# Fitting a minibinder to a Coxiellaceae protein

A phenylalanine sits in a loop on the target, with binder side chains gathered around its ring. The target is an Xcc1710-like domain-containing protein from Coxiellaceae (the sequence may cover just one domain), and the binder is a helical miniprotein of 78 residues.

Target: MLLTENIGVGNYRIQSYDSKSVLINETLYTSSVVVFPSVLIENWGPKSLEDIKIRHFRSIFSLNPETIILGTGRKFSFLDPEKLELLLQQKIGIECMDTGAACRTYSALNSQGRRVAAALII

Starting binder: ERERFSREQYKELYRLLYRLAKQFPDYDYSYASRILFRAENPEEFLKEAFGDDPFSSFFESALGLSPEEFIEKIKALR

Here is the predicted structure of the unmutated complex.
């Protein structure tokens, strides 16, 4: 019997990214978002990597992702090591990259059924 | 089964990249940062991040250590 569950329904897919916006399930977002297969957080809050505080990851922790893919903006930047350490204490993987790379990584892993969260600075 | 990165080894490598980016901002650290999570051990990370020549003059100059000394230092973390 073929699995008939509609993986695309209730599955947020990143369709494109152009540094100012990201297209997710036919909708364009121009501010920072968190994308998870079953959840989209439209008003994540941080406008830049420096704006990120631990509270911004709290809602992501509740999703219990395998890994958080942090898109740091148009160019790669390092998250403050003290903030990274606090995230590592949650037993959830984290990987930092520019937002374009984050979009591509989410798409690849999401297509494989992996439970990853893309936290995108836009 | 290979020896995996410990959390302390991962943190030290991340702090290394952070310091290098502060001191040498013109280099592109995005690739090295991405493979940090995927590498299975410190030696593999260094090879992947800095190519087949982990003894490059940039690496030794930036760290003030030989690659061997650095690898030993990282491997001693738990």
């Amino acid at each position: 019997m073929l699995l008939t569950e509609n993986i695309g329904v209730g599955n947020y897919r990143i369709q494109s990214y152009d540094s100012k916006s990201v297209l997710i399930n036919e909708t364009l977002y121009t501010s920072s978002v968190v994308v998870f297969p079953s959840v989209l957080i439209e008003n994540w809050g941080p406008k830049s990597l420096e704006d990120i505080k631990i509270r911004h990851f709290r809602s992501i922790f509740s999703l219990n992702p395998e890994t958080i893919i942090l898109g740091t903006g148009r160019k790669f930047s390092f998250l403050d090591p003290e903030k990274l350490e606090l995230l590592l204490q949650q037993k959830i993987g984290i990987e930092c990259m520019d937002t374009g790379a984050a979009c591509r990584t989410y798409s690849a892993l999401n297509s494989q059924g992996r439970r990853v969260a893309a936290a995108l600075i836009i | 089964e290979r020896e995996r990165f410990s959390r302390e080894q991962y943190k030290e490598l991340y702090r290394l990249l952070y310091r290098l980016a502060k001191q040498f901002p013109d280099y592109d650290y995005s690739y090295a940062s991405r493979i940090l999570f995927r590498a299975e051990n410190p030696e593999e990370f260094l090879k992947e991040a800095f190519g087949d020549d982990p003894f490059s003059s940039f690496f030794e100059s930036a760290l003030g250590l030989s690659p061997e000394e650095f690898i030993e230092k990282i491997k001693a973390l738990r």

Every structure and outcome here comes from computation, with nothing measured at the bench.

That phenylalanine is the target's F78, which shares its loop with F76. Nearby, a target helix presents P81, L84, E85 and L88, while strands supply T67, I94, E95 and C96. The binder's first helix runs from the target helix to F78, and its second covers both phenylalanines and reaches E95.

Each variant is built on the working design, meaning the best so far. Mutations always refer to the binder.

## 1. Y14E/S30V

Y14, in the binder's first helix, lies against the target's F78, L79, P81 and L84 and hydrogen bonds to the L79 backbone. S30, in the second helix, touches the target's F76.

The predicted interaction suffers, and the variant finds no reliable placement. A charged glutamate is probably a poor substitute for a ring in such nonpolar surroundings, though valine may contribute too.

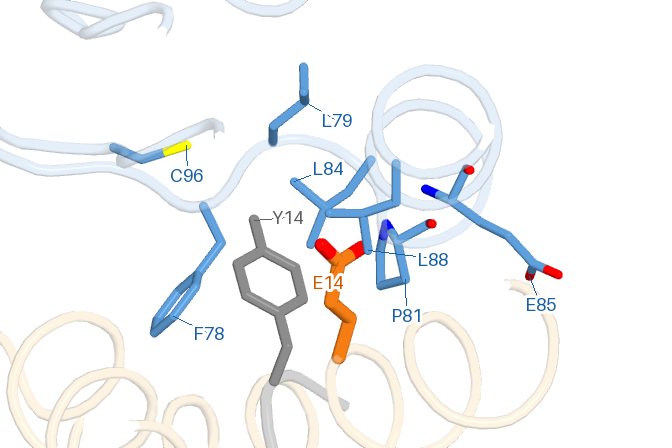
Y14E laid onto the earlier design's pose near F78, L79, P81 and L84, with the old side chain gray, the new one orange and target residues blue. Dashes in these pictures mark polar contacts in a single prediction; the text goes by what most predictions agree on, which may be fewer bonds.

## 2. R7H/Y14I

R7, early in the first helix, only grazes the target's L88 and Q89. Y14 is the tyrosine lodged between the target's loop and helix.

This form is predicted to perform worse than the working design, and its docking is uncertain. Isoleucine is nonpolar but lacks tyrosine's reach and hydroxyl, which suggests that greasiness alone may not suffice here.

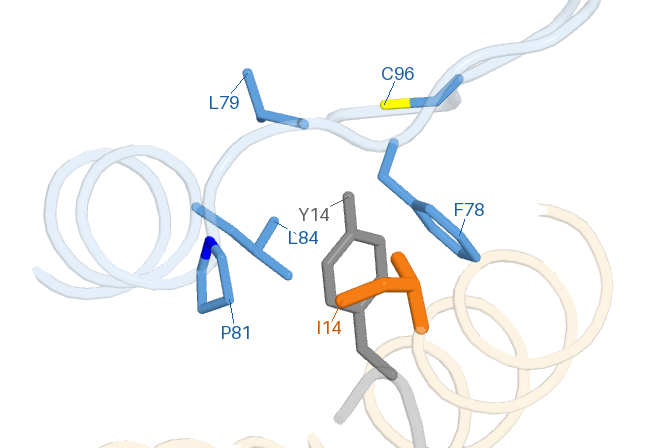
Y14I beside the target's F78, L79, P81 and L84.

## 3. R15K/A21I

Along the first helix, R15 rests on the target's P81 and forms a salt bridge with E85. A21 touches the target's F78.

With both mutations, the binder is expected to grip more loosely, and no dependable complex emerges. Lysine keeps the charge but loses arginine's broad hydrogen-bonding tip, while isoleucine may crowd F78. Either could be responsible.

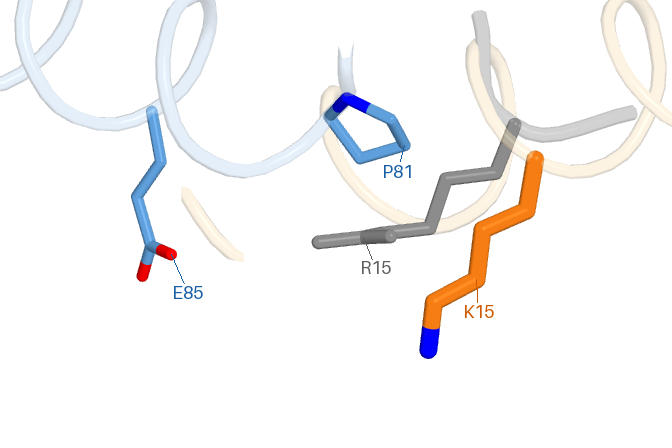
R15K with the target's P81 and E85.

## 4. E1Q/K11I

E1, at the binder's tip, has no lasting contact with the target. K11, in the first helix, touches the target's L88 and forms a salt bridge with E85.

The modelled interaction gains strength. I11 gives up the salt bridge but reaches L84 as well as E85 and L88, so nonpolar packing seems to be worth more here than charge. Q1 stays off the interface, making isoleucine the likelier cause. Both mutations enter the working design.

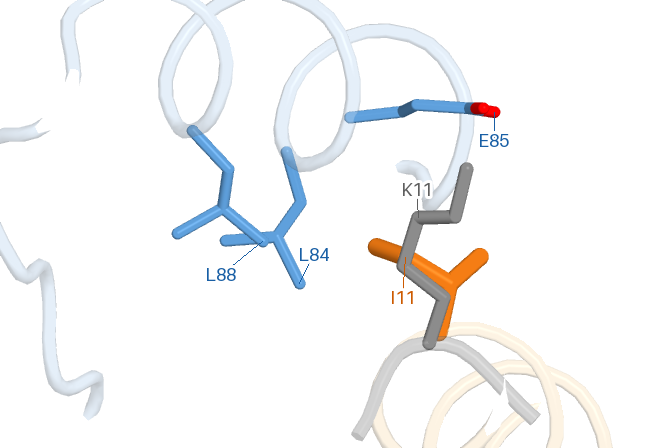
K11I facing the target's L84, E85 and L88.

## 5. Y14F/L17F/Y18N/Y29L

All of these binder residues touch the target's F78. Y14 also bonds to the L79 backbone, and Y18 extends to D80 and P81.

The model estimates that binding is greatly diminished and cannot place the binder with any assurance. Losing the Y14 hydroxyl, enlarging L17 and removing the rings at 18 and 29 probably dismantles the pocket around F78, although no single mutation can be blamed.

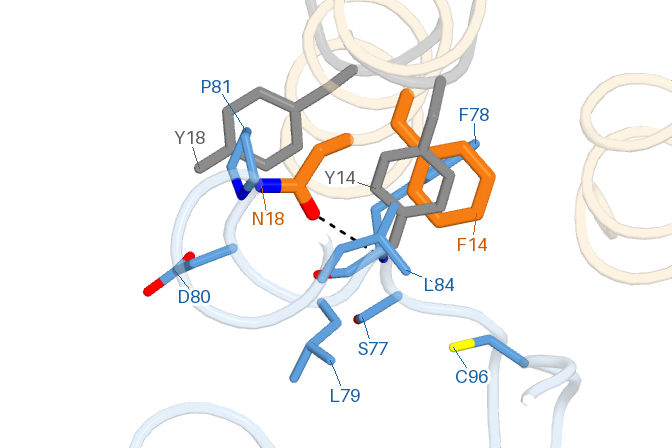
Y14F and Y18N around the target's F78, L79, D80 and P81.

## 6. I11Y/R15F/L17V/S33V

The binder's I11 and R15 face the target helix, where R15 pairs with E85. L17 touches the target's F78, and S33, in the second helix, touches both F76 and F78.

The predicted interaction suffers badly, leaving no trustworthy arrangement. Phenylalanine cannot form the salt bridge, and two new rings may crowd the target helix while the valines reshape the space around F78.

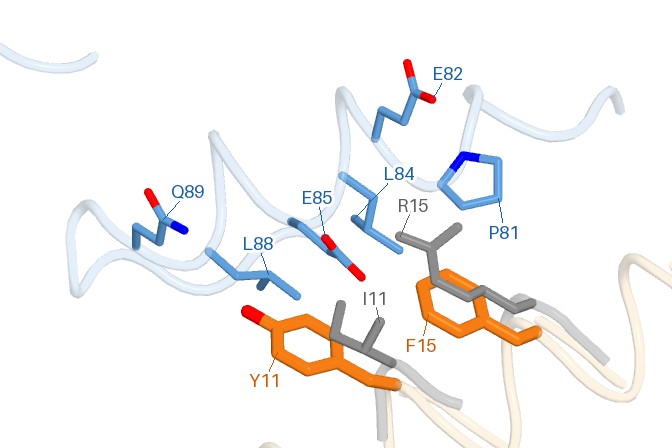
I11Y and R15F opposite the target's P81, L84, E85 and L88.

## 7. Y14M/S33M

Both binder positions border the target's F78, with Y14 also anchored to the L79 backbone and S33 also touching F76.

The double methionine form performs worse in the prediction. M14 keeps F78 and L84 but loses L79, its hydrogen bond and P81, while M33 keeps only F78. The binder's Y10 also leaves L88, and its F37 leaves I94 and E95, hinting that the whole binder sits differently. The working design stands.

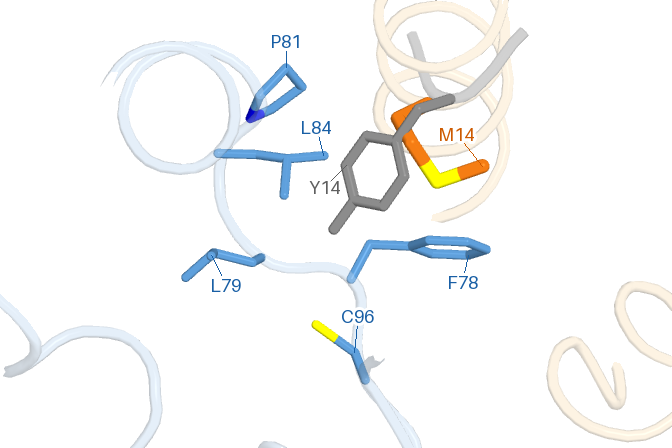
Y14M among the target's F78, L79, P81 and L84.

## 8. R7L/S33N

R7 brushes the target's L88 and Q89 at one end of the interface. S33 sits against the target's F76 and F78.

Once these mutations are made, the binder is predicted to hold on more tightly. L7 settles against L88, although I11 loses that contact. N33 retains both phenylalanines and adds a hydrogen bond to the target's C96 backbone, and the binder's F37 picks up G93.

Leucine suits a nonpolar neighbor, and asparagine's amide reaches farther than serine's hydroxyl, so both may help. The pair is carried forward.

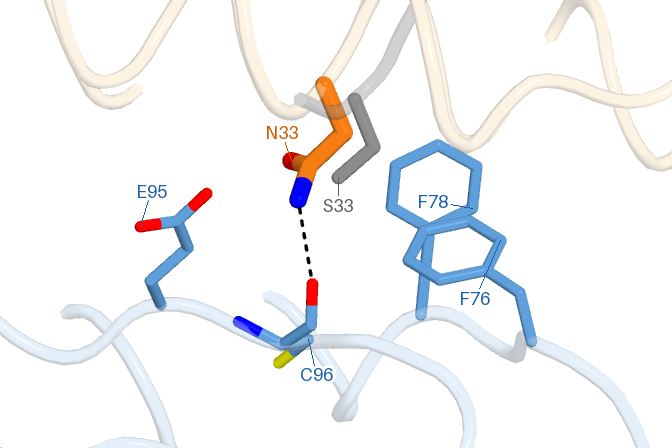
S33N near the target's F76, F78 and C96.

## 9. A21S/F37Y

The binder's A21 borders the target's F78. F37, in the second helix, lies over the target's T67, G93, I94 and E95.

The modelled interaction keeps about the same strength. S21 still touches F78 and the binder's Y29 regains F76, but Y37 retains only E95. Gains and losses may cancel, and the working design is unchanged.

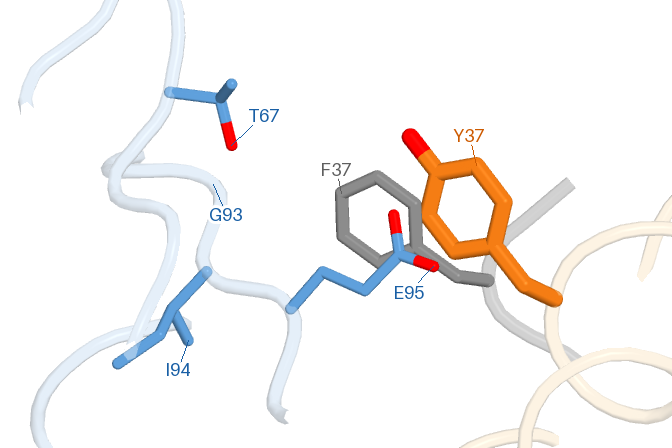
F37Y with the target's T67, G93, I94 and E95.

## 10. A21S/F37Y/G51A/F58M

The same mutations beside the target's F78 and strands return, joined by two in the binder's third and fourth helices. Neither G51 nor F58 has steady contact with the target.

The model estimates that this set boosts binding. Y37 now hydrogen bonds to the target's T67 and lies against I94 and E95. S21 keeps F78 and Y29 gains F76, though I11 loses L84.

Only G51A/F58M separates this variant from the previous one, yet neither new residue contacts the target. They may adjust how the binder's helices sit, since alanine favors a helix more than glycine does. All four are kept.

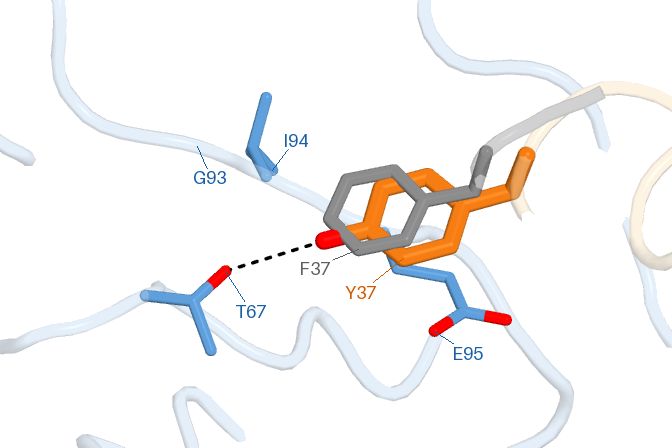
F37Y in this variant, alongside the target's T67, I94 and E95.

## 11. Y10L/I11L/S30N/R34A

In the binder's first helix, Y10 touches the target's L88 and I11 touches E85. In the second, S30 meets F76 and R34 forms a salt bridge with E95.

The predicted interaction suffers. L11 and N30 keep their partners, but L10 and A34 lose hold of the target, and the Y37 bond to T67 disappears. Y14 gains packing against L79, evidently too little to compensate. The shorter side chains at 10 and 34 probably cannot span the gap.

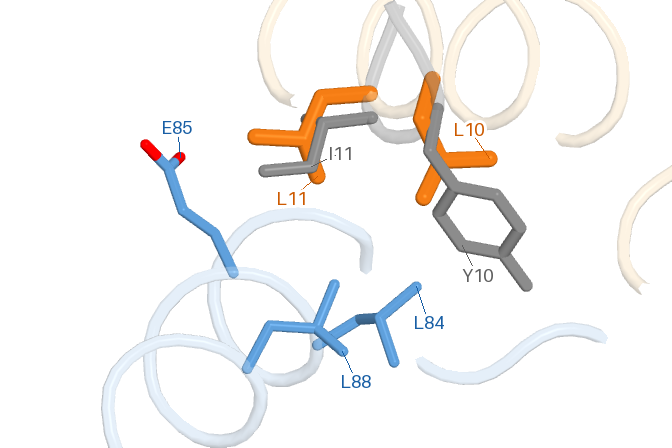
I11L and Y10L near the target's L84, E85 and L88.

## 12. Y10N/R15S/L17F/R34K

Y10 and L17 touch the target's L88 and F78, respectively. R15 forms the binder's salt bridge to E85, and R34 the one to E95.

This form is predicted to perform far worse than the working design. S15 keeps P81 and F17 keeps F78, but both salt bridges vanish, as N10 and K34 lose steady contact altogether.

Although Y14 and Y18 gain some contact with the target's loop, L7 leaves L88, S30 leaves F76 and N33 leaves F78. The larger F17 may be shifting the binder, and positive charge alone does not preserve the bridge at 34.

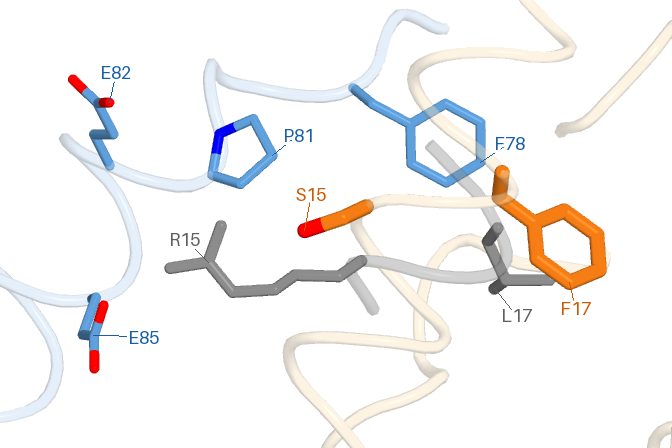
R15S and L17F with the target's F78, P81 and E85.

## 13. F24Y/Y31R/I35Q/P54K

F24 sits in a binder loop, Y31 and I35 in the second helix, and P54 in the fourth. None touches the target consistently.

With these mutations, the binder is expected to grip more tightly. The new residues also stay off the target, and the only added contact is I11 returning to L84, which hardly explains the gain. More polar side chains may suit the binder's own surface. This becomes the working design.

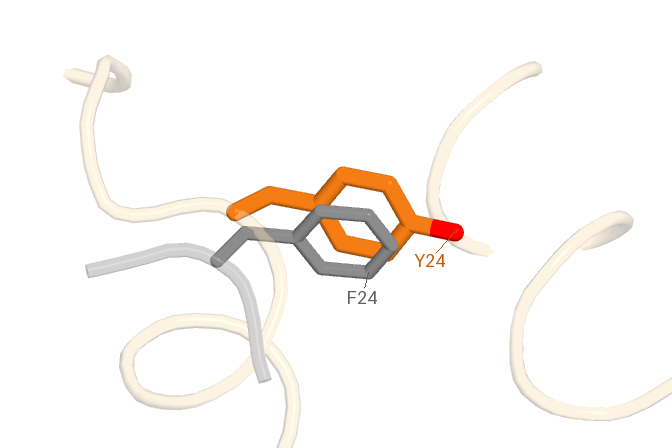
F24Y, with no target residue close enough to be drawn.

## 14. I11K/R15H/Y18R/R34F

The binder's I11 lies against the target's L84 and E85, and Y18 against F78 and P81. R15 and R34 supply the salt bridges to E85 and E95.

The modelled interaction loses a great deal of strength, with no credible docking. Both bridging arginines are gone and charges replace side chains that packed on nonpolar surface, so several causes are plausible.

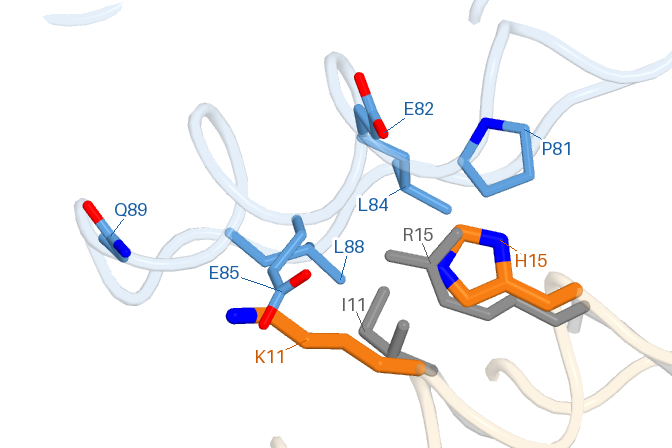
I11K and R15H laid onto the earlier design's pose, by the target's P81, L84 and E85.

## 15. I11L/Y14N

I11 touches the target's L84 and E85. Y14 spans F78, P81 and L84 while bonding to the L79 backbone.

The model estimates that the pair diminishes binding. L11 keeps the same partners, but N14 holds only L84 and loses the hydrogen bond. That points to position 14, where asparagine appears too short to stand in for tyrosine.

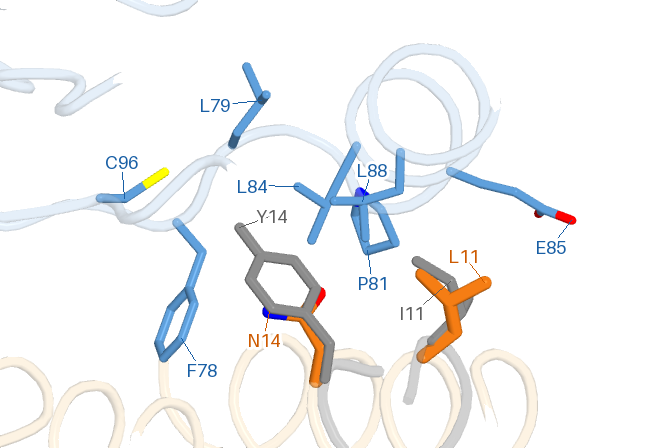
Y14N and I11L beside the target's F78, L79, L84 and E85.

## 16. R2S/L17K/Y29F/S30M

R2, near the binder's start, makes no steady contact. L17, Y29 and S30 together enclose the target's F76 and F78.

The predicted interaction suffers severely, and the binder's position becomes unclear. Lysine brings a charge up against F78 and methionine adds bulk beside F76. Both are plausible causes, though the lost Y29 hydroxyl may also matter.

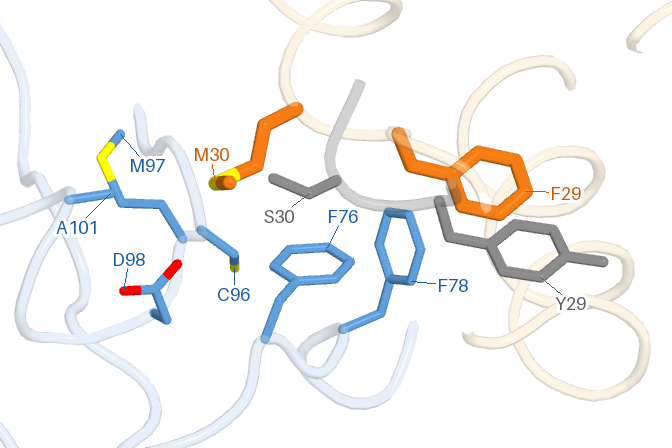
S30M and Y29F near the target's F76 and F78.

## 17. S30D/Y37P

In the binder's second helix, S30 touches the target's F76, while Y37 bonds to T67 and covers I94 and E95.

This form performs far worse in the prediction. Neither new residue keeps steady contact, and the R34 salt bridge to E95 is lost too. Proline removes the ring and hydroxyl and probably distorts the helix, while aspartate is a poor partner for an aromatic face.

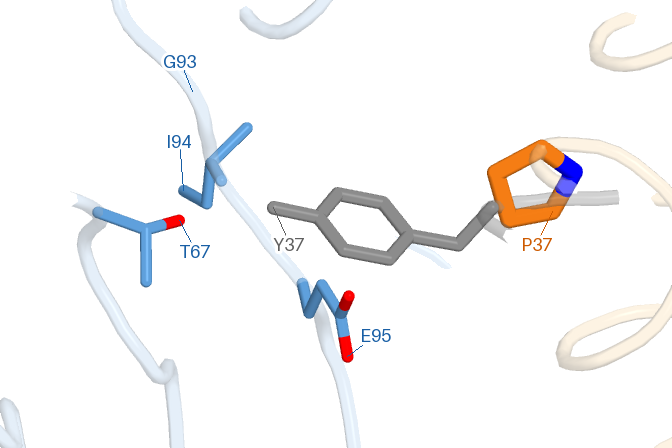
Y37P opposite the target's T67, G93, I94 and E95.

## What this target wants

The best design is variant 13, which accumulates E1Q/R7L/K11I/A21S/F24Y/Y31R/S33N/I35Q/F37Y/G51A/P54K/F58M. It is predicted to bind far better than the starting binder, and its interface is modelled with confidence.

Final binder: QRERFSLEQYIELYRLLYRLSKQYPDYDYSRANRQLYRAENPEEFLKEAFADDKFSSMFESALGLSPEEFIEKIKALR

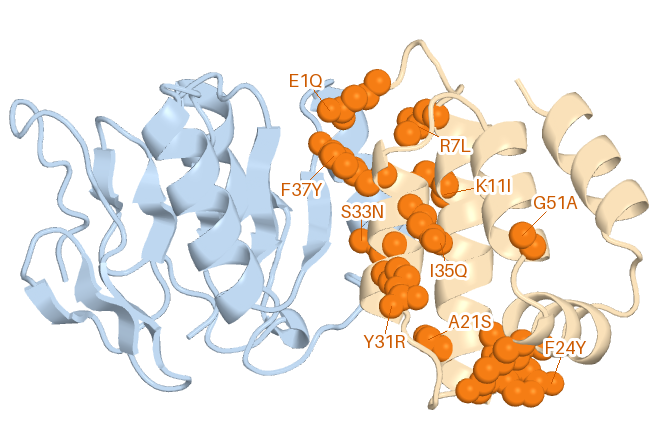
The whole final complex, with the target pale blue, the binder pale orange and side chains that differ from the start shown as orange spheres.

The predictions favor a close-fitting pocket around the target's F76 and F78, built from the binder's Y14, L17, Y18 and Y29, with small residues at 21 and 30. Tyrosine at 14 has the broadest support, since it combines packing with a bond to the L79 backbone, and every variant replacing it fares worse.

Along the target's L84 and L88, they favor nonpolar packing from binder residues L7, Y10 and I11. Polar groups suit places with a specific partner on the target: N33 for the C96 backbone, Y37 for T67, and arginines at 15 and 34 for E85 and E95. Positions away from the interface also seem to matter.

The predictions argue against charge or extra bulk beside the two phenylalanines, swapping out either bridging arginine even for lysine, and proline in the second helix. Because mutations always came in groups, each of these single-position preferences remains an inference.